Changing a two-helix minibinder against a Mytilus HEPN domain protein

The surface covered by the binder was a largely helical stretch of the DZIP3-like HEPN domain-containing protein from Mytilus, where hydrophobic side chains lay among acidic and basic ones. A 63-residue minibinder rested two helices against it. All structures and binding effects described here were computed, and nothing was measured.

Target sequence: MVKVALNILADVLFDLLRLETYRDPTYLLCSRSQCDITFLYGEHRRMNKHIPSNSSKRHCPWGGHWPDIAVTDNALGDDIERIRLTRNELQHMKIFPLENTRYTELCTILQDVLNRFDKHINPSHLYTDRLNKILENTVEREDVECFKLEIKSKL

Starting binder: GLEELQRAFAITDRQIDTSLDMRKENAGSKKARHYYTNEILRLMMRFNQLGKEIIAEKARQAQ

Computed backbone of the complex, before any changes:
Amino acid sequence: MVKVALNILADVLFDLLRLETYRDPTYLLCSRSQCDITFLYGEHRRMNKHIPSNSSKRHCPWGGHWPDIAVTDNALGDDIERIRLTRNELQHMKIFPLENTRYTELCTILQDVLNRFDKHINPSHLYTDRLNKILENTVEREDVECFKLEIKSKL
Amino acid sequence: GLEELQRAFAITDRQIDTSLDMRKENAGSKKARHYYTNEILRLMMRFNQLGKEIIAEKARQAQ
């Protein structure tokens, strides 16, 4: 589940990078398979085309933490920052994210972020549809039954 | 008390099953699948929290 969600986020950053560079013959875009979120974020930050809002007035608009992004900050750069921060949290999350209220918060944040990228990029397969399918597959009946039995066994 | 926690736990257990059934019955709607998937996630978090509270209350009563 986490790995598939991270692939969606990498696809977003890759598709955005392709959109911004396709008319630049000097830019050599690597294949999607050669890119991870770390590399793709670095390219967007280096190009500095989609600058975060920087509502907290930091020296550098990039590389902040969650409190540095206001809930109303919806520039593409703010969403690139949200992707970075979400990736960092997801990489350290348990296999059973349903035990963590932060997981629900991150899913809400991701749905908002991906809805904005759906509108901006207009991909052939909406990022939000892909996320919702992953969420559905995370809570199949058998998964839910196993979760309930595990909790009951501790009583 | 413990009886109230156990009652809420059982109700939540049934609410999860109902939400799974409703998602299956409305599988033709992306909006419904999304709604019930999020409802199942919310209820599972509550189920886990109630389980923890039951364990804690049993430990308190055993002192």

Residues numbered up to 63 belong to the binder, and all higher numbers belong to the target. Each variant was made from the best design so far and compared with it.

The first variant combined Lys30Leu and Ile55Tyr, both in the second helix. Lys30 had formed a salt bridge with Asp129, while Ile55 lay against Lys154 and Leu155. The pair ranked about level with the start and was not kept. Both new side chains only grazed those partners, so neither original contact seemed essential.

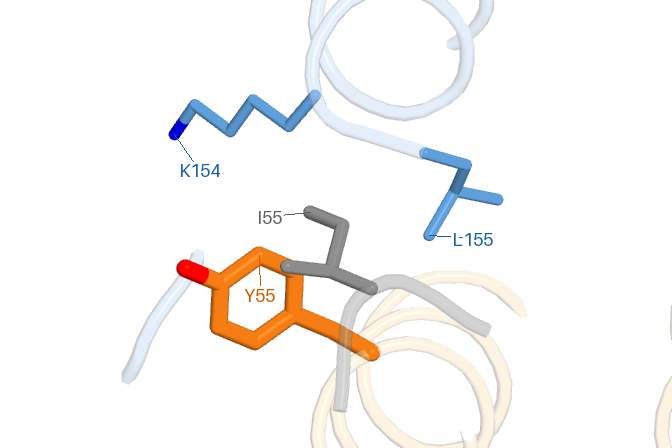
Ile55Tyr beside target Lys154 and Leu155, with the old side chain in gray, the new one in orange and target residues in blue. These views use one predicted model apiece and draw its polar contacts as dashes; a bond that most other predictions lack is treated as absent in the text.

Ile40Phe enlarged a second-helix residue that had just brushed Val139 and Val144. It came out behind in the prediction. The ring did reach Val139, but Leu41 lost that same partner and Met44 lost Leu98. Despite some new contacts elsewhere, the extra bulk probably unsettled its neighbors' packing.

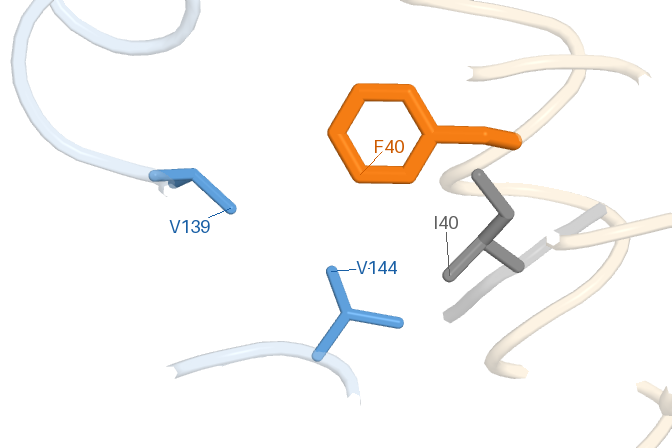
Ile40Phe with target Val139 and Val144.

His34Arg, on the same helix, replaced a histidine that touched Asn132 and hydrogen-bonded to it. The modelled interaction got stronger, and this became the best design so far. Arg34 stayed against Asn132 without the hydrogen bond, and Asn48 picked up Phe147. A long, flexible side chain may suit this polar patch, though the contacts did not clearly explain the gain.

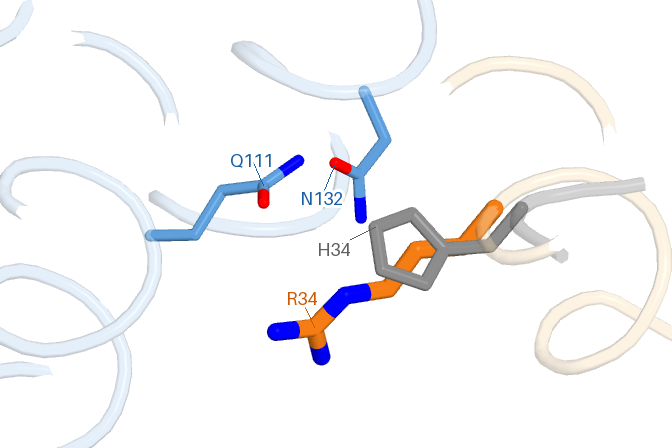
His34Arg with target Gln111 and Asn132.

Lys30Asp reversed the charge of the residue paired with Asp129. The calculation disfavored it. Asp30 found no lasting partner, and Asn48 lost Phe147. Since leucine had been tolerated here, the likelier problem was a negative charge near the target's aspartate, rather than the missing salt bridge alone.

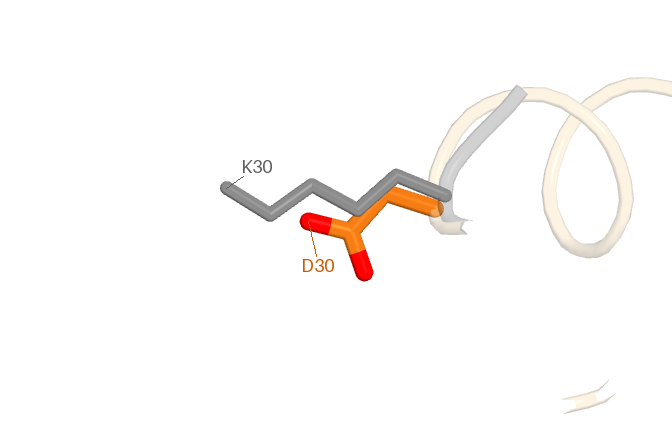
Lys30Asp, with the old binder laid onto the new pose and no target residue near enough to draw.

Phe9Leu and Ile54Thr came together. Phe9, in the first helix, had covered Ile151, Lys152 and Leu155, and Ile54, in the second, had touched Leu155. The ranking hardly moved, and neither was retained. Both smaller residues still met Leu155, which suggested that this end of the interface could manage with less bulk.

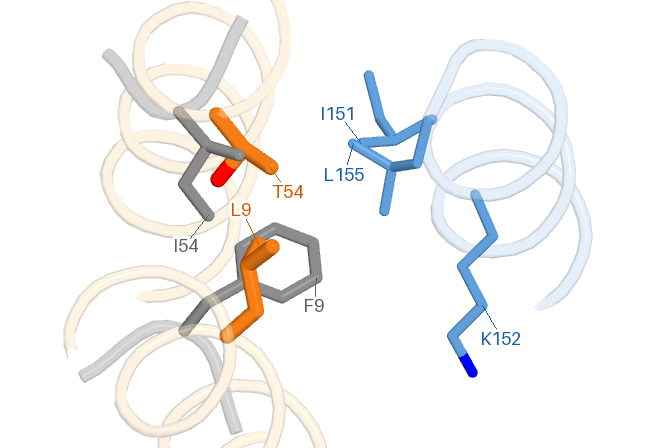
Phe9Leu and Ile54Thr with target Ile151, Lys152 and Leu155.

Leu41Ala and Phe47Val trimmed the second helix, where Leu41 had rested on Val139 and Phe47 on Lys148, Ile151 and Lys152. By the model, this variant was about as likely to bind as its parent, which stayed in place. Ala41 scarcely reached Leu98 and Val139, and Val47 only skimmed Ile151. The contacts left unexplained why losing so much packing cost so little.

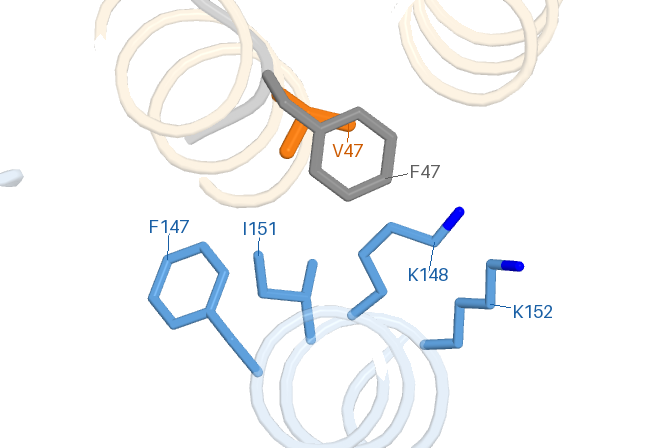
Phe47Val with target Phe147, Lys148, Ile151 and Lys152.

Phe9Met and Leu20Lys altered the first helix, at the ring covering Ile151, Lys152 and Leu155 and the leucine lying on Arg141 and Val144. The result ranked far worse. Met9 kept only Leu155, and Lys20 traded its packing for a salt bridge to Glu145. Ile16 came off Lys148, Asp21 lost its salt bridge to Arg141, and Arg23 lost its hydrogen bond to the Val139 backbone. Putting a charge in a hydrophobic contact beside Arg141 was the more plausible cause, although it was not tested alone.

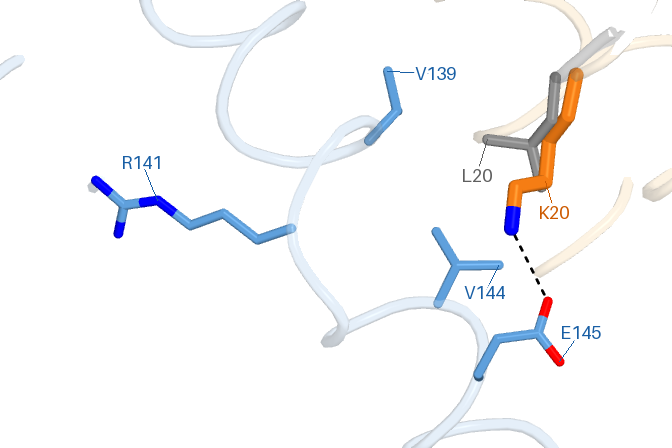
Leu20Lys with target Val139, Arg141, Val144 and Glu145.

Ala10Glu changed a first-helix residue with no stable target contact, while Arg34His restored the original residue against Asn132. The modelled interaction got weaker. Glu10 also went unpartnered and His34 still touched Asn132, but Lys30 no longer packed against Asp129, nor Asn48 against Phe147. This agreed with the earlier preference for arginine, though a cost from Glu10 could not be excluded.

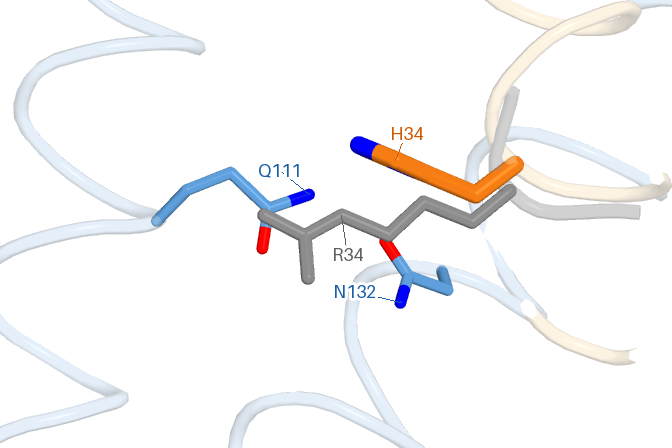
Arg34His with target Gln111 and Asn132.

Gly51Asn added a side chain where the second helix had only just approached Ile151 and Leu155. It came out even in the prediction and was set aside. Asn51 met both residues, but Ile55 lost Leu155 and Asn48 lost Phe147, so gains and losses may have cancelled.

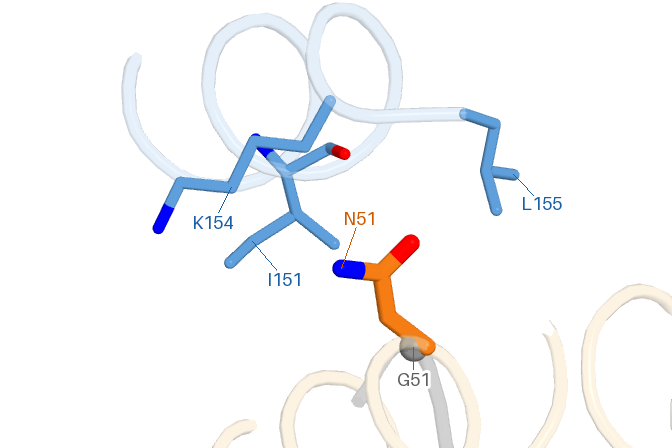
Gly51Asn with target Ile151, Lys154 and Leu155.

Met45Ala shortened a second-helix residue that lay across Leu98, Asn100 and Thr101. The calculation showed no real preference, and methionine stayed. Ala45 touched just Thr101, while Asn48 gained a hydrogen bond to the Glu99 backbone. A long side chain appeared unnecessary here.

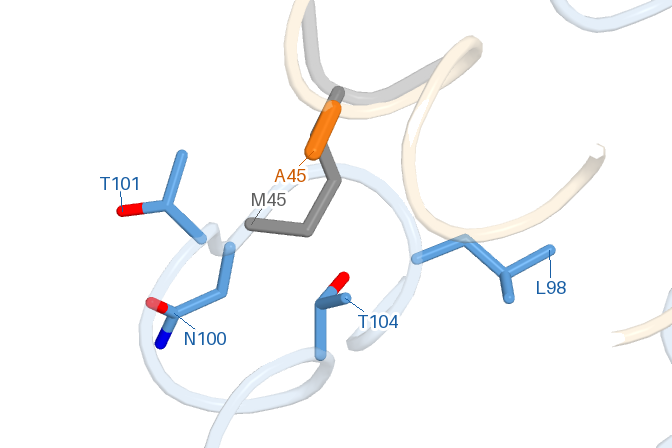
Met45Ala with target Leu98, Asn100, Thr101 and Thr104.

Met45Pro was then paired with Asn48Ile, changing that same methionine and the asparagine a turn away, which had touched Phe147 and Ile151. This variant ranked better, and both changes were carried forward with Arg34. Pro45 sat against Glu99 and Thr101, and Ile48 against Leu98 and Glu99. Lys52 gained a salt bridge to Glu99, and Asp13 a backbone hydrogen bond with Lys148. A compact, nonpolar face probably fitted the target's loop more closely, even though proline usually strains a helix. Neither change could be credited separately.

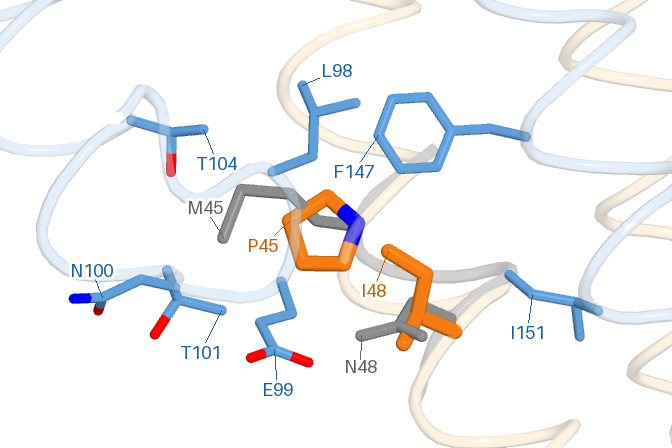
Met45Pro and Asn48Ile with target Leu98, Glu99, Thr101, Phe147 and Ile151.

Thr37Met lengthened a second-helix residue that rested on Leu135 and Glu136. By the model, it was less likely to bind. Met37 added Asn132 and Val139 to its partners, but Arg23 lost its bond to the Val139 backbone, Leu41 lost Leu135, and Lys52 lost Glu99. As at position 40, a larger residue seemed to gain contacts at the expense of others.

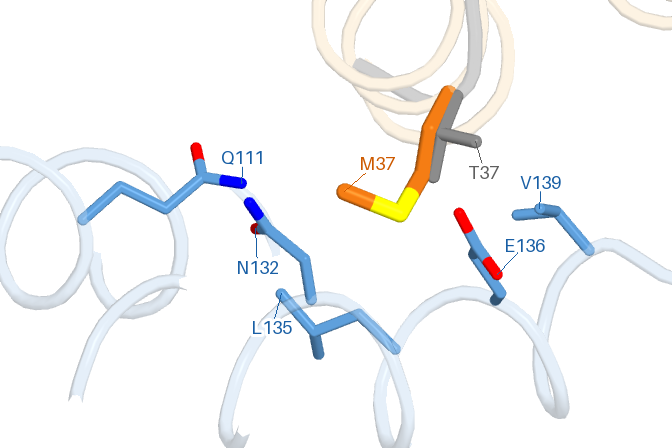
Thr37Met with target Asn132, Leu135, Glu136 and Val139.

Met44Leu and Pro45Phe changed adjacent residues. Met44 had spanned Leu98, Val144 and Phe147, while Pro45 met Glu99 and Thr101. The pair came out behind in the prediction. Leu44 no longer reached Leu98, Phe45 kept only Thr101, and both the Lys52 salt bridge and the Asp13 backbone bond disappeared. Either the shorter leucine or the bulky ring could have spoiled the fit against the loop.

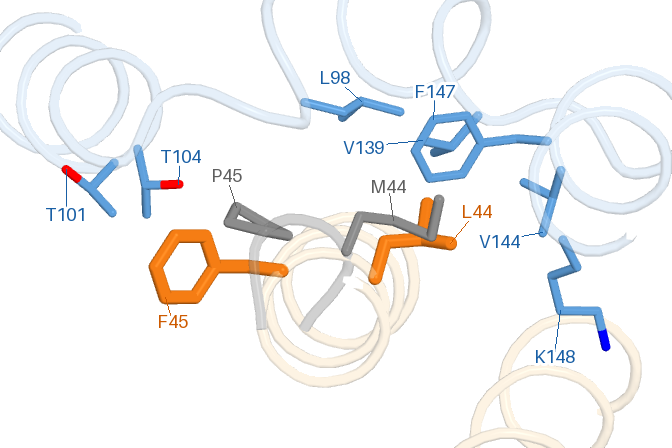
Met44Leu and Pro45Phe with target Leu98, Thr101, Val144 and Phe147.

Ile16Pro and Leu41Tyr made one change in each helix. Ile16 had leaned on Lys148, and Leu41 now nestled among Phe96, Leu135 and Val139. The calculation strongly disfavored this variant, and could not place it reliably on the target. Proline may have broken the first helix, or tyrosine may have overfilled the hydrophobic patch, but there were no trustworthy contacts to decide between them.

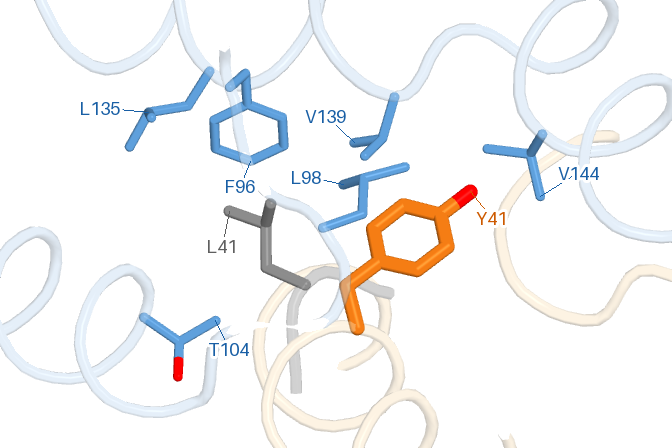
Leu41Tyr, with the variant laid onto the earlier design's pose, near target Phe96, Leu135 and Val139.

Ile55Met revisited the residue lying against Lys154 and Leu155. The modelled interaction was essentially unchanged, so isoleucine remained. Methionine kept both partners, consistent with a forgiving position at the edge.

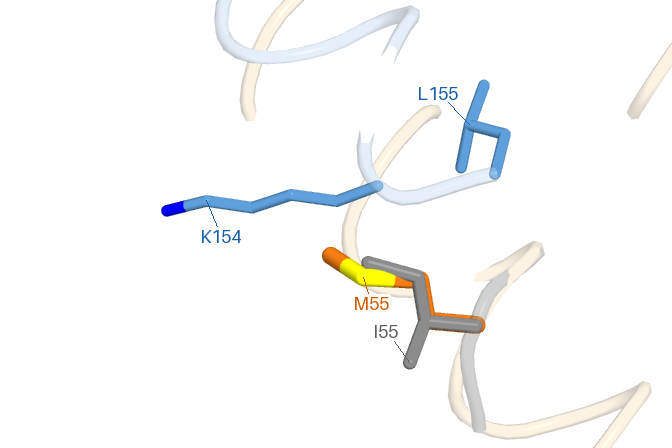
Ile55Met with target Lys154 and Leu155.

Phe9Gln put a polar side chain in place of the ring over Ile151, Lys152 and Leu155. It ranked about the same and was not adopted. Gln9 made only glancing contact with Ile151 and Leu155, and Asp13 lost its backbone bond. The ring evidently contributed little, which strengthened the suspicion that Leu20Lys had driven the earlier large drop.

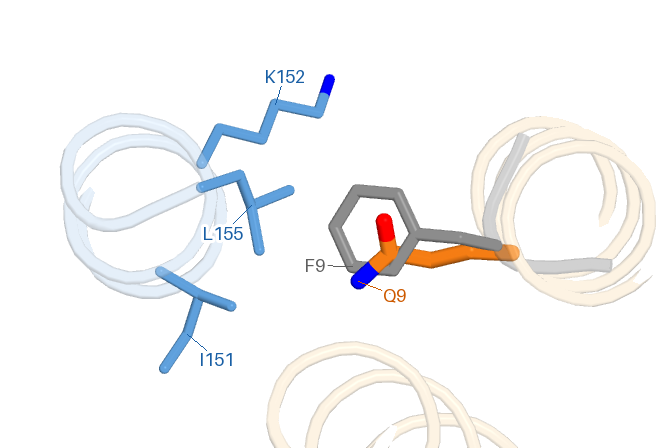
Phe9Gln with target Ile151, Lys152 and Leu155.

Leu20Ile swapped the residue on Arg141 and Val144 for its isomer. It came out neither ahead nor behind in the prediction, and leucine stayed. Ile20 held both partners, although Arg23 stopped packing against Glu136. Hydrophobic character probably mattered more here than exact branching.

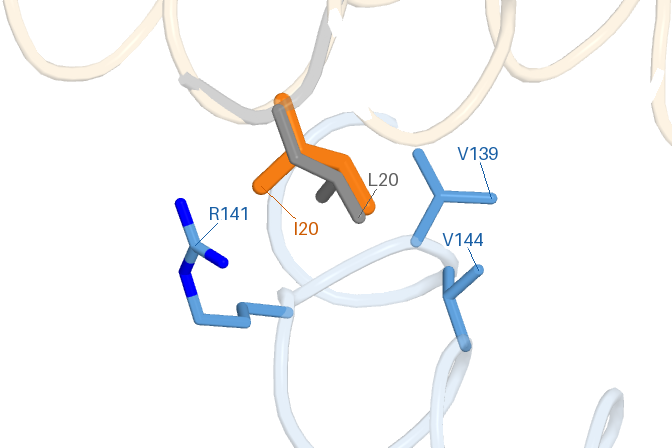
Leu20Ile with target Val139, Arg141 and Val144.

The best design overall carried His34Arg, Met45Pro and Asn48Ile. It ranked far better than the start, and its interface was predicted with confidence.

Final binder: GLEELQRAFAITDRQIDTSLDMRKENAGSKKARRYYTNEILRLMPRFIQLGKEIIAEKARQAQ

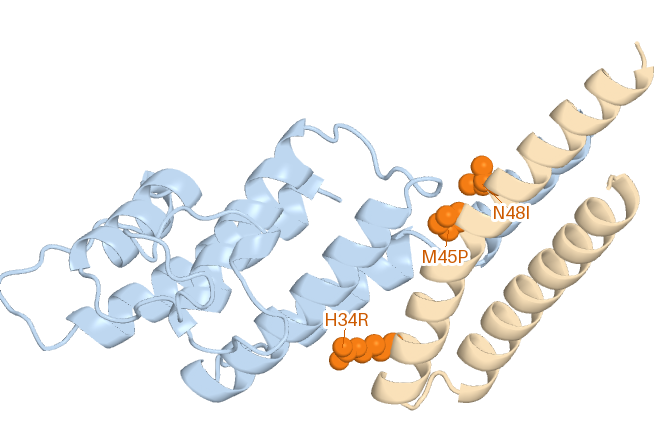
The whole final complex, with the target in pale blue, the binder in pale orange and the side chains that differ from the start as orange spheres.

For this target, the predictions favored a closely fitted nonpolar center with polar contacts around it. That meant leucine or isoleucine at binder position 20 against Arg141 and Val144, Met44 reaching Leu98, Val144 and Phe147, and Pro45 together with Ile48 on the loop around Glu99. Arginine was preferred to histidine at 34, beside Gln111 and Asn132. The modelled salt bridges matched Asp13, Asp17 and Asp21 to Lys148, Lys152 and Arg141, and Arg33 and Lys52 to Glu136 and Glu99, though none of these was tested by substitution. Positions 9, 47, 51, 54 and 55 tolerated the changes tried.

The predictions argued against aspartate at 30 and against the added bulk of methionine at 37 or phenylalanine at 40. Lys20, Pro16, Tyr41, Leu44 and Phe45 also warranted caution, although each appeared only in a disfavored pair. A new contact was a poor guide on its own, and the calculation tended to favor designs that also preserved the contacts around Leu98 and Val139.